A tryptophan on a helix near the N-terminus is the most distinctive residue of this site on a GrpB family protein from an uncultured Campylobacter sp. Leucines and other nonpolar side chains surround it, with charged residues at the margins. The binder is a 63-residue minibinder.

Target sequence: MSNKLLSMSLQELWRLFPIRLVPHDPRWGEYFRQEREILRGLLQDHGEIKIHHIGSTAVRGIWAKPIVDILIECSDIAAAKQRLIEAGYLVMSEKGSRCSLNKGYTEAGFAERVFHVHLRNFGDADEIFFRDFLRANADIAERY

Starting binder: EPVRLRDLMGKSRSEIKRILREDMKREGMPPFSDPRIANEFIETIVDIAMILNKNPFVFKFLQ

Predicted starting complex, target first:
């Protein structure tokens, strides 16, 4: 078995997954809203959940990688993780009860829409307060 | 000889980051002078390596 990605050097991977900071794109909010509705459907049987757009793409006036970060507060992270895996998300990391997954990393590079989903316990969501701080303080946000 | 993604399989995040920083230094990467861009690229490669480590099913799709 071979995977083209596994044979790539860092220079080849840079060409496939270039890191670019780009000006704020209002389409990121639209991508979030569309994905939020998909995620609500996938997790409708998981009791209460809260789904938030976070990170640099959630703040106007910040240059960002075009990767939409989504934070989900839920009570049963293991069950939510499994449902997202079944729907095609890939696990990136797990630490304690936290789990992060992505969609849009492909063998041909980044897809047009790339998401990181972060599964958290309720209240484990400081990123929301940071987002809100940056939204309210544009001069500080521009430094990021 | 340059580091390849397969060389990162089975390693921890911290081991992968160390290997990548040494390889970038040895190979004269990154193409940008901004340390934040270099760090973001390292994190992207770490994410890809961890995806492949944690998701054996991915190899079935990519074959």
């Amino acid at each position: 078995m071979s995977n083209k990605l596994l044979s790539m050097s860092l220079q080849e991977l840079w060409r496939l997954f270039p890191i670019r900071l780009v000006p704020h794109d209002p389409r990121w909010g639209e991508y979030f809203r569309q994905e939020r509705e998909i995620l609500r459907g996938l997790l409708q049987d998981h009791g209460e959940i809260k789904i938030h757009h976070i990170g640099s793409t959630a703040v106007r006036g910040i240059w960002a990688k075009p990767i939409v970060d989504i934070l989900i507060e839920c009570s049963d992270i293991a069950a939510a993780k499994q449902r997202l895996i079944e729907a095609g998300y890939l696990v990136m990391s797990e630490k304690g009860s936290r789990c992060s997954l992505n969609k849009g990393y492909t063998e041909a590079g980044f897809a047009e829409r790339v998401f990181h989903v972060h599964l958290r316990n309720f209240g484990d969501a400081d990123e929301i307060f940071f987002r809100d701080f940056l939204r309210a303080n544009a001069d500080i946000a521009e430094r990021y | 000889e340059p580091v390849r993604l397969r060389d990162l399989m089975g390693k921890s995040r911290s081991e992968i980051k160390r290997i990548l920083r040494e390889d970038m230094k040895r190979e004269g990467m990154p193409p940008f002078s901004d340390p934040r861009i270099a760090n973001e690229f390292i994190e992207t490669i770490v994410d890809i390596a961890m995806i492949l480590n944690k998701n054996p099913f991915v190899f079935k799709f990519l074959q």

All structures are computed rather than measured, and each change in binding reflects how a prediction rates the variant's interface. Replacements are always in the binder, and the parent is the best design so far.

## L5→F + F41→N

One would expect L5→F + F41→N to bind far more weakly than the parent. Binder L5, in the N-terminal loop, nestles among target L5, L6 and L13, while F41, on helix 2, covers target L13, W14 and I19. The variant has no reliable pose, so either extra bulk or lost nonpolar surface could be responsible.

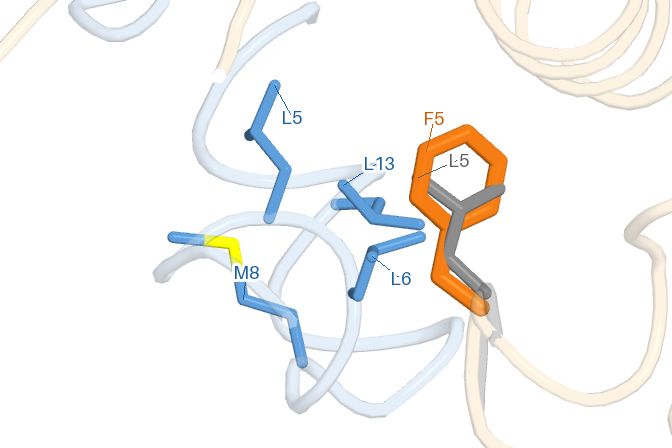
L5→F beside target L5, L6, M8 and L13, with the old side chain gray, the new one orange and target residues blue. In every panel, a dashed line is a polar contact in that particular model; the text goes by what most predictions agree on, which may be fewer bonds.

## M29→D + I48→D

Benchmarked against the parent, M29→D + I48→D ranks far lower for predicted binding. The binder's loop residue M29 lies against target L10, Q11 and W14, and I48, on helix 2, against target F17 and Y105. No dependable pose emerges, plausibly because carboxylates are costly to bury on such surfaces.

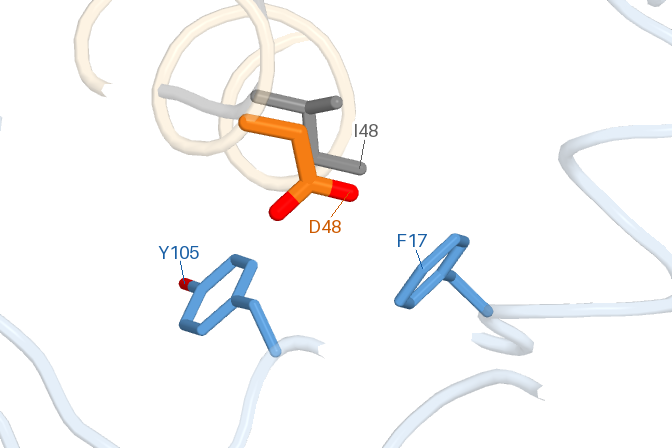
I48→D laid onto the parent's pose, with target F17 and Y105.

## M29→K + F41→E

If the binder undergoes M29→K + F41→E, the complex is predicted to form less readily. Binder K29 only grazes target W14. E41 still meets target W14 and I19 and gains a backbone hydrogen bond, but loses L13. Charged side chains seem poor substitutes on this hydrophobic patch.

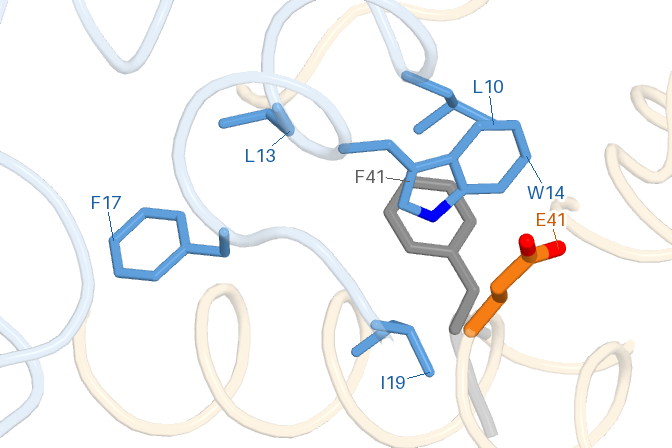
F41→E among target L10, L13, W14, F17 and I19.

## D23→W + M24→F

As a result of D23→W + M24→F, predicted affinity decreases. On helix 1, W23 rests on target L10 as the aspartate does, while F24 loses the methionine's faint contact there. The rings find no new partners, and binder F41 slips off target L13.

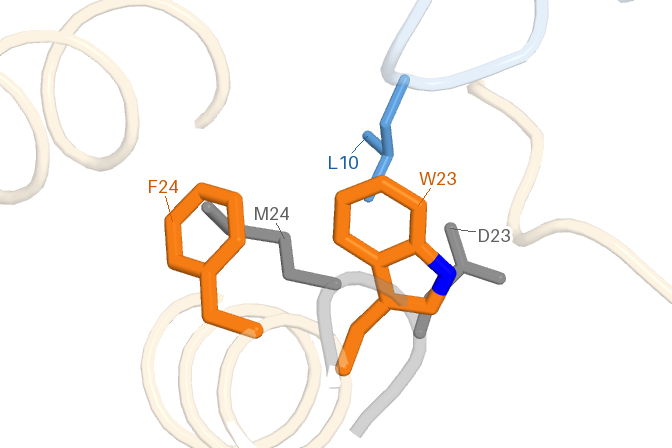
D23→W + M24→F near target L10.

## F32→L + V58→S

F32→L + V58→S is expected to bind far more tightly than the parent. Both loop positions give up contact: L32 leaves target W14, and S58 only brushes target L90. Binder L62 settles onto target G88 and L90, but the contacts do not readily explain so large a gain. This variant becomes the parent.

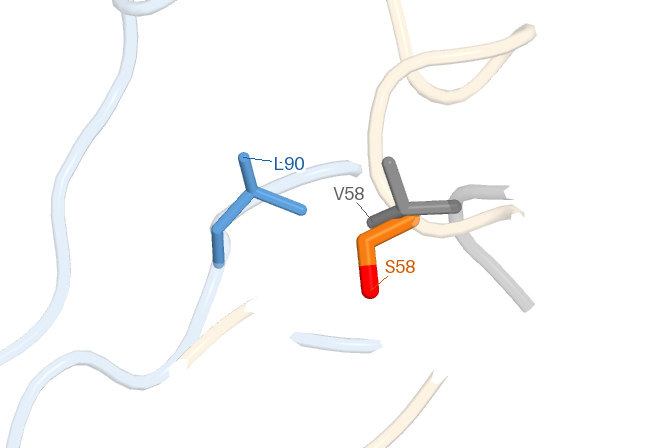
V58→S beside target L90.

## L20→T + L62→Q

Against the new parent, L20→T + L62→Q ranks higher for predicted binding. T20, on helix 1, keeps the contact with target L10, while Q62 lets go of target G88 and L90. Elsewhere, binder V3 forms a backbone hydrogen bond with target L10, and binder R36 and T44 reach target L21 and F17, so the benefit may be indirect. Both replacements are carried forward.

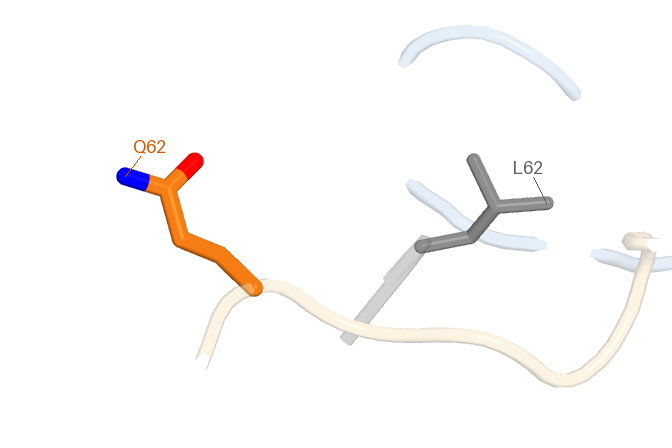
L62→Q, with the old binder laid onto the new pose and no target residue close enough to draw.

## R6→K + F59→A

With R6→K + F59→A, the modelled complex forms less readily. Binder K6 preserves the arginine's packing and backbone hydrogen bond with target L6. In the parent's C-terminal loop, F59 touches target L5, L90, Y105, T106 and E107. Alanine reaches none of them, which is the likelier cause.

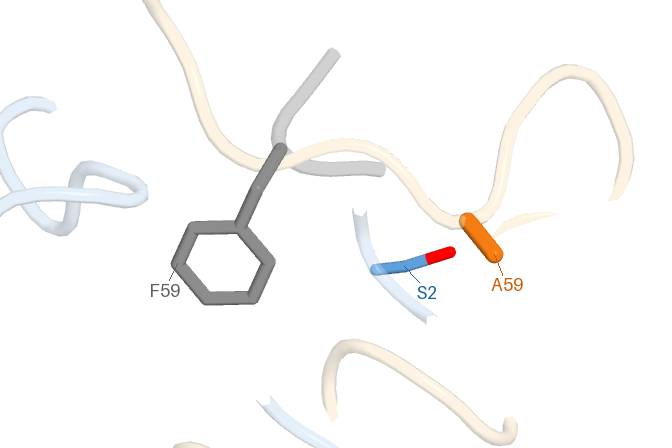
F59→A near target S2, with the old binder laid onto the new pose.

## R4→K + F61→L

Predicted affinity roughly holds after R4→K + F61→L. Binder K4 still lies along target S7 and M8, but lacks the arginine's salt bridge to E12 and hydrogen bond to the S7 backbone, suggesting that these add little. Loop position 61 has no lasting contact either way. The parent stays.

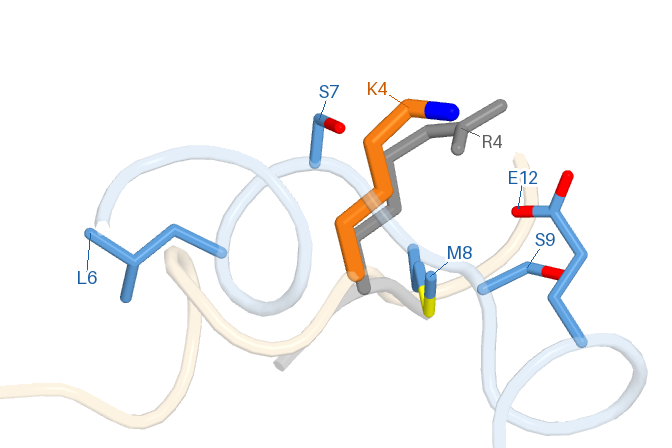
R4→K with target S7, M8 and E12.

## E40→K + I45→L

One would expect E40→K + I45→L to bind more weakly than the parent. On helix 2, K40 trades a salt bridge with target K65 for a like-charge encounter, which probably repels. Binder L45 meets target L10 and L13 as isoleucine does, though its different shape could also matter.

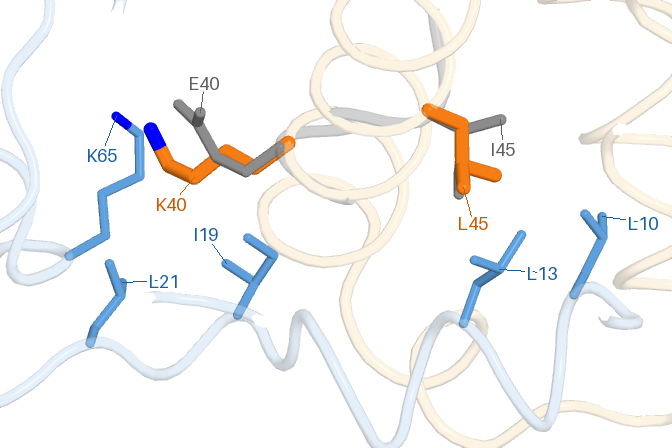
E40→K + I45→L with target L10, L13, I19, L21 and K65.

## P30→T + K54→Q

P30→T + K54→Q ranks about level with the parent for predicted binding and is not kept. Loop position 30 loses only a glancing contact with target W14. On helix 2, Q54 exchanges a salt bridge with target E94 for a hydrogen bond to the target's V91 backbone, apparently an even trade.

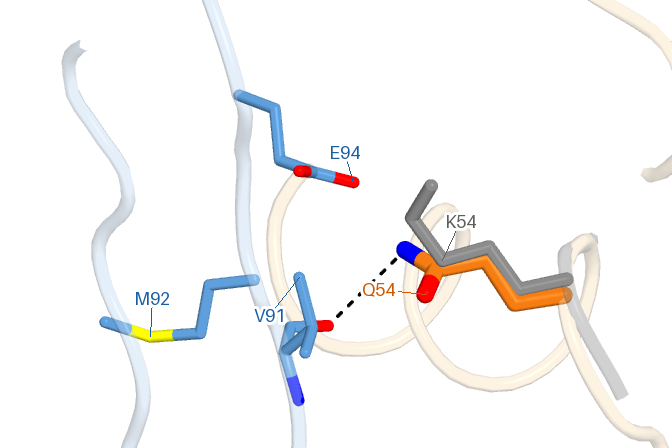
K54→Q beside target V91, M92 and E94.

## F41→M + T44→K

If the binder undergoes F41→M + T44→K, the complex is predicted to form far less readily. M41 keeps target W14 and I19 but loses L13. One helical turn along, K44 extends beyond target F17 to I19 and F110 and hydrogen-bonds to Y105. Those additions may not repay removing a ring and bringing a charge among nonpolar residues.

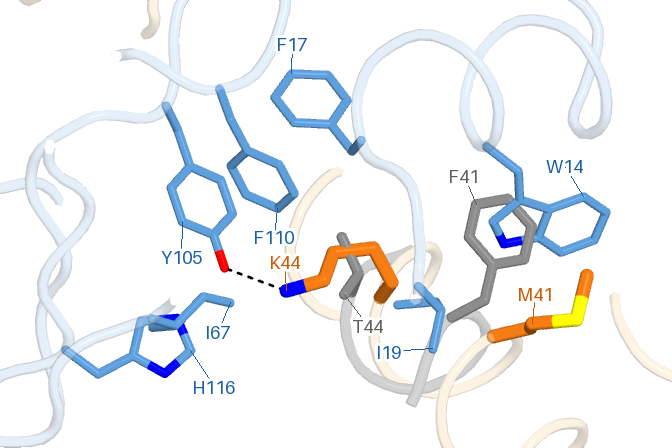
F41→M + T44→K among target W14, F17, I19, Y105 and F110.

## P31→E + F59→A

As a result of P31→E + F59→A, computed affinity falls. The binder's loop still touches target W14 through E31, but A59 again forfeits all the phenylalanine's contacts. A second decline with a different partner replacement points toward the missing ring.

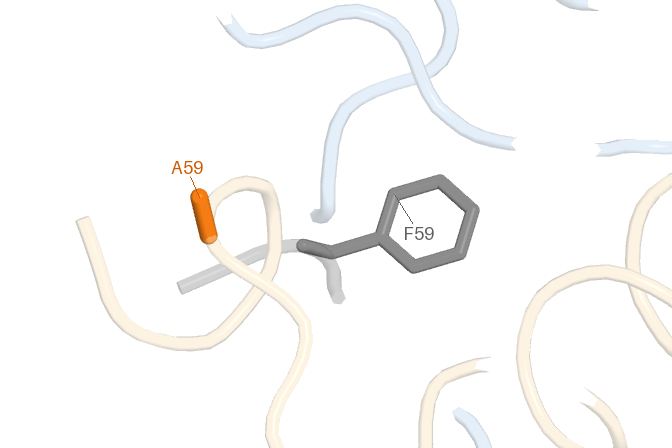
F59→A, with the old binder laid onto the new pose and no target residue within drawing range.

## V3→M + I48→Q

V3→M + I48→Q should, by prediction, bind far more weakly than the parent. Near the binder's N-terminus, M3 leans on target L10 but loses the backbone hydrogen bond to it. Q48 still touches target F17 and Y105, now with a polar amide. Together with the aspartate variant, this suggests that position 48 needs a hydrophobic side chain.

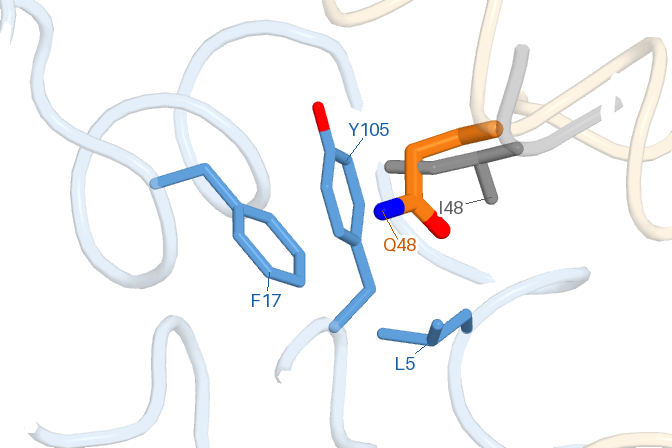
I48→Q with target L5, F17 and Y105.

## E27→W + E40→R

Benchmarked against the parent, E27→W + E40→R ranks lower for predicted binding. On helix 1, W27 only skims target Q11, like the glutamate. Binder R40 remains against target I19 and K65 without the salt bridge, so a positive charge again looks unsuitable here.

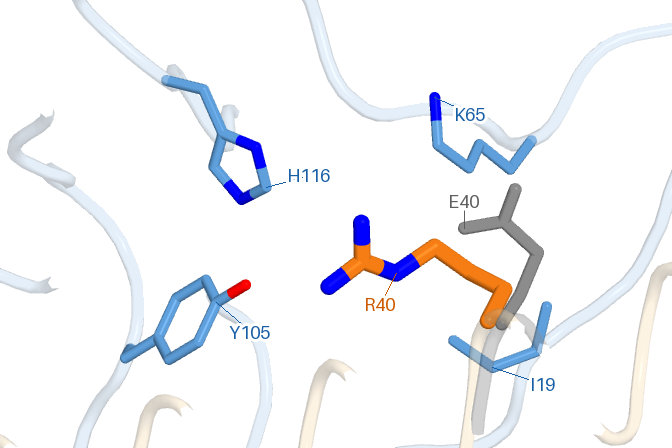
E40→R beside target I19 and K65.

## R4→Y + M29→A

With R4→Y + M29→A, the modelled complex forms less readily. Binder Y4 lies along target S7, M8 and S9 without the arginine's polar bonds. A29 gains a backbone hydrogen bond to target Q11 but leaves L10 and W14. Since the lysine variant tolerates losing those same polar bonds, the shortened side chain at 29 is the stronger suspect.

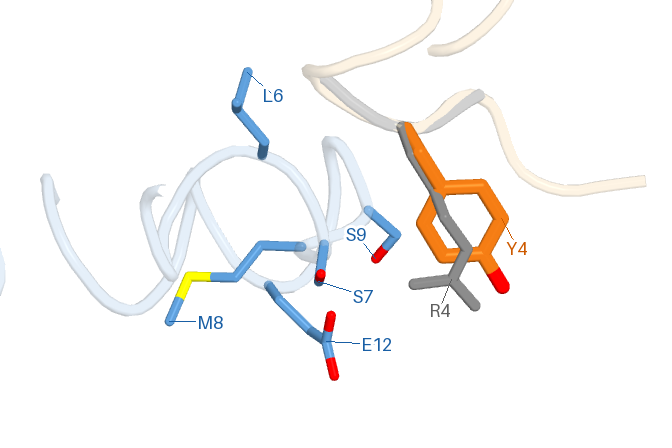
R4→Y with target S7, M8, S9 and E12.

## L5→V + M29→S

Predicted affinity drops sharply after L5→V + M29→S. Binder V5 retains the leucine's neighbours and its backbone hydrogen bond with target M8, while S29 merely grazes target Q11. Binder F41 also loses target L13 and I19. Shrinking both side chains may loosen the whole hydrophobic cluster.

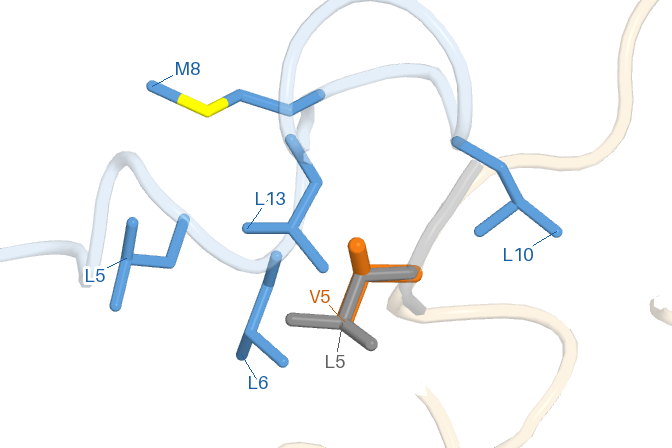
L5→V among target L5, L6, M8, L10 and L13.

## R4→K + P30→T

One would expect R4→K + P30→T to bind about as tightly as the parent, which stays. Binder K4 again lacks the polar bonds to target S7 and E12, and T30 drops a marginal contact with target W14. Both positions appear forgiving.

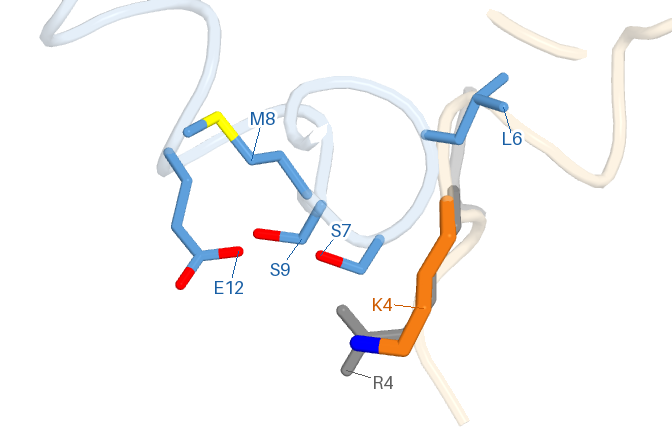
R4→K beside target S7, M8, S9 and E12.

## E40→T + K54→R

E40→T + K54→R ranks about equally with the parent for predicted binding and is not adopted. Binder T40 touches target I19 and K65 without a salt bridge. R54 keeps the bridge to target E94 but approaches the like-charged K81. Avoiding positive charge at position 40 may thus matter more than keeping the negative one.

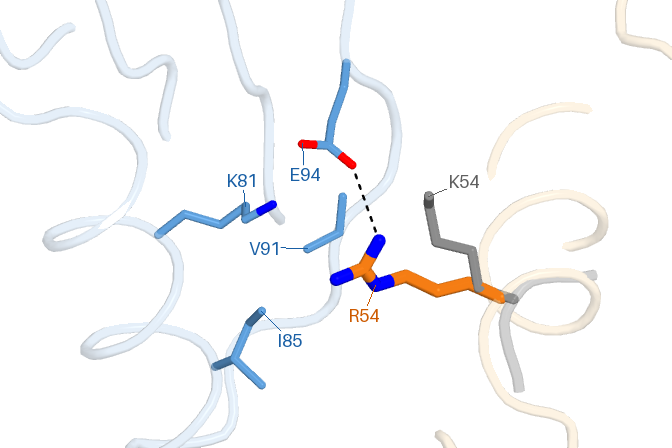
K54→R with target K81, V91 and E94.

## L5→E + F59→R

If the binder undergoes L5→E + F59→R, the complex is predicted to form far less readily. Binder E5 leaves the leucine cluster and only brushes target N3, L6 and S7, while R59 retains just a faint contact with target E107. The pose shifts, plausibly because two hydrophobic anchors become charged at once.

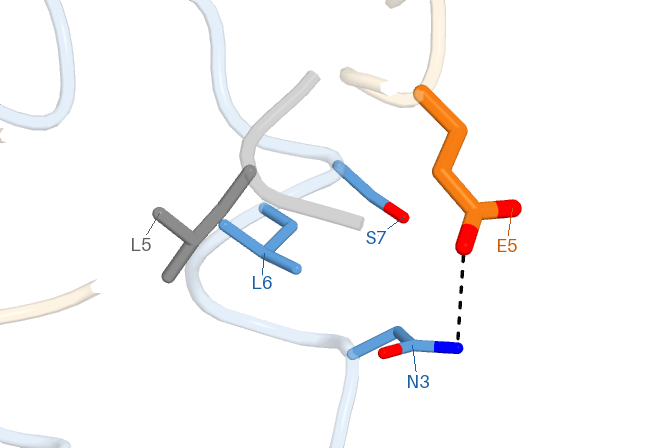
L5→E near target N3, L6 and S7, with the old binder laid onto the new pose.

## The resulting design

The best design carries L20→T + F32→L + V58→S + L62→Q. It is predicted to bind far better than the starting binder, with a confidently modelled interface.

Final binder: EPVRLRDLMGKSRSEIKRITREDMKREGMPPLSDPRIANEFIETIVDIAMILNKNPFSFKFQQ

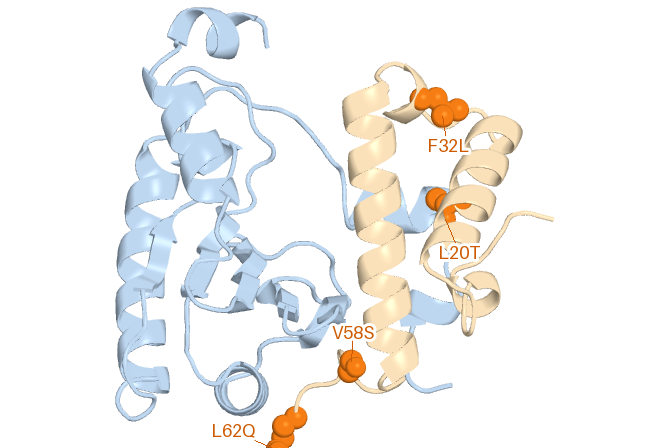
The whole final complex, with the target pale blue, the binder pale orange and side chains that differ from the start as orange spheres.

## What the target wants

The predictions favor broad hydrophobic coverage, though paired replacements leave each position's share uncertain. Binder L5 fits among target L5, L6 and L13, while M29 and F41 cover the surface around target W14. Binder I48 meets target F17 and Y105, and the ring of F59 spans target L5, L90 and Y105. Backbone hydrogen bonds from binder V3, L5 and R6 hold the N-terminal loop against the target.

The margins are more permissive. The predictions accept lysine at binder position 4, threonine at 30 and 40, and glutamine or arginine at 54, so individual salt bridges seem dispensable. They also favor the design with a smaller residue at 32 and polar ones at 20, 58 and 62, for reasons the contacts leave unclear. They disfavor shrinking the hydrophobic anchors or making them polar, placing positive charge opposite target K65, and adding aromatic bulk that finds no new partner.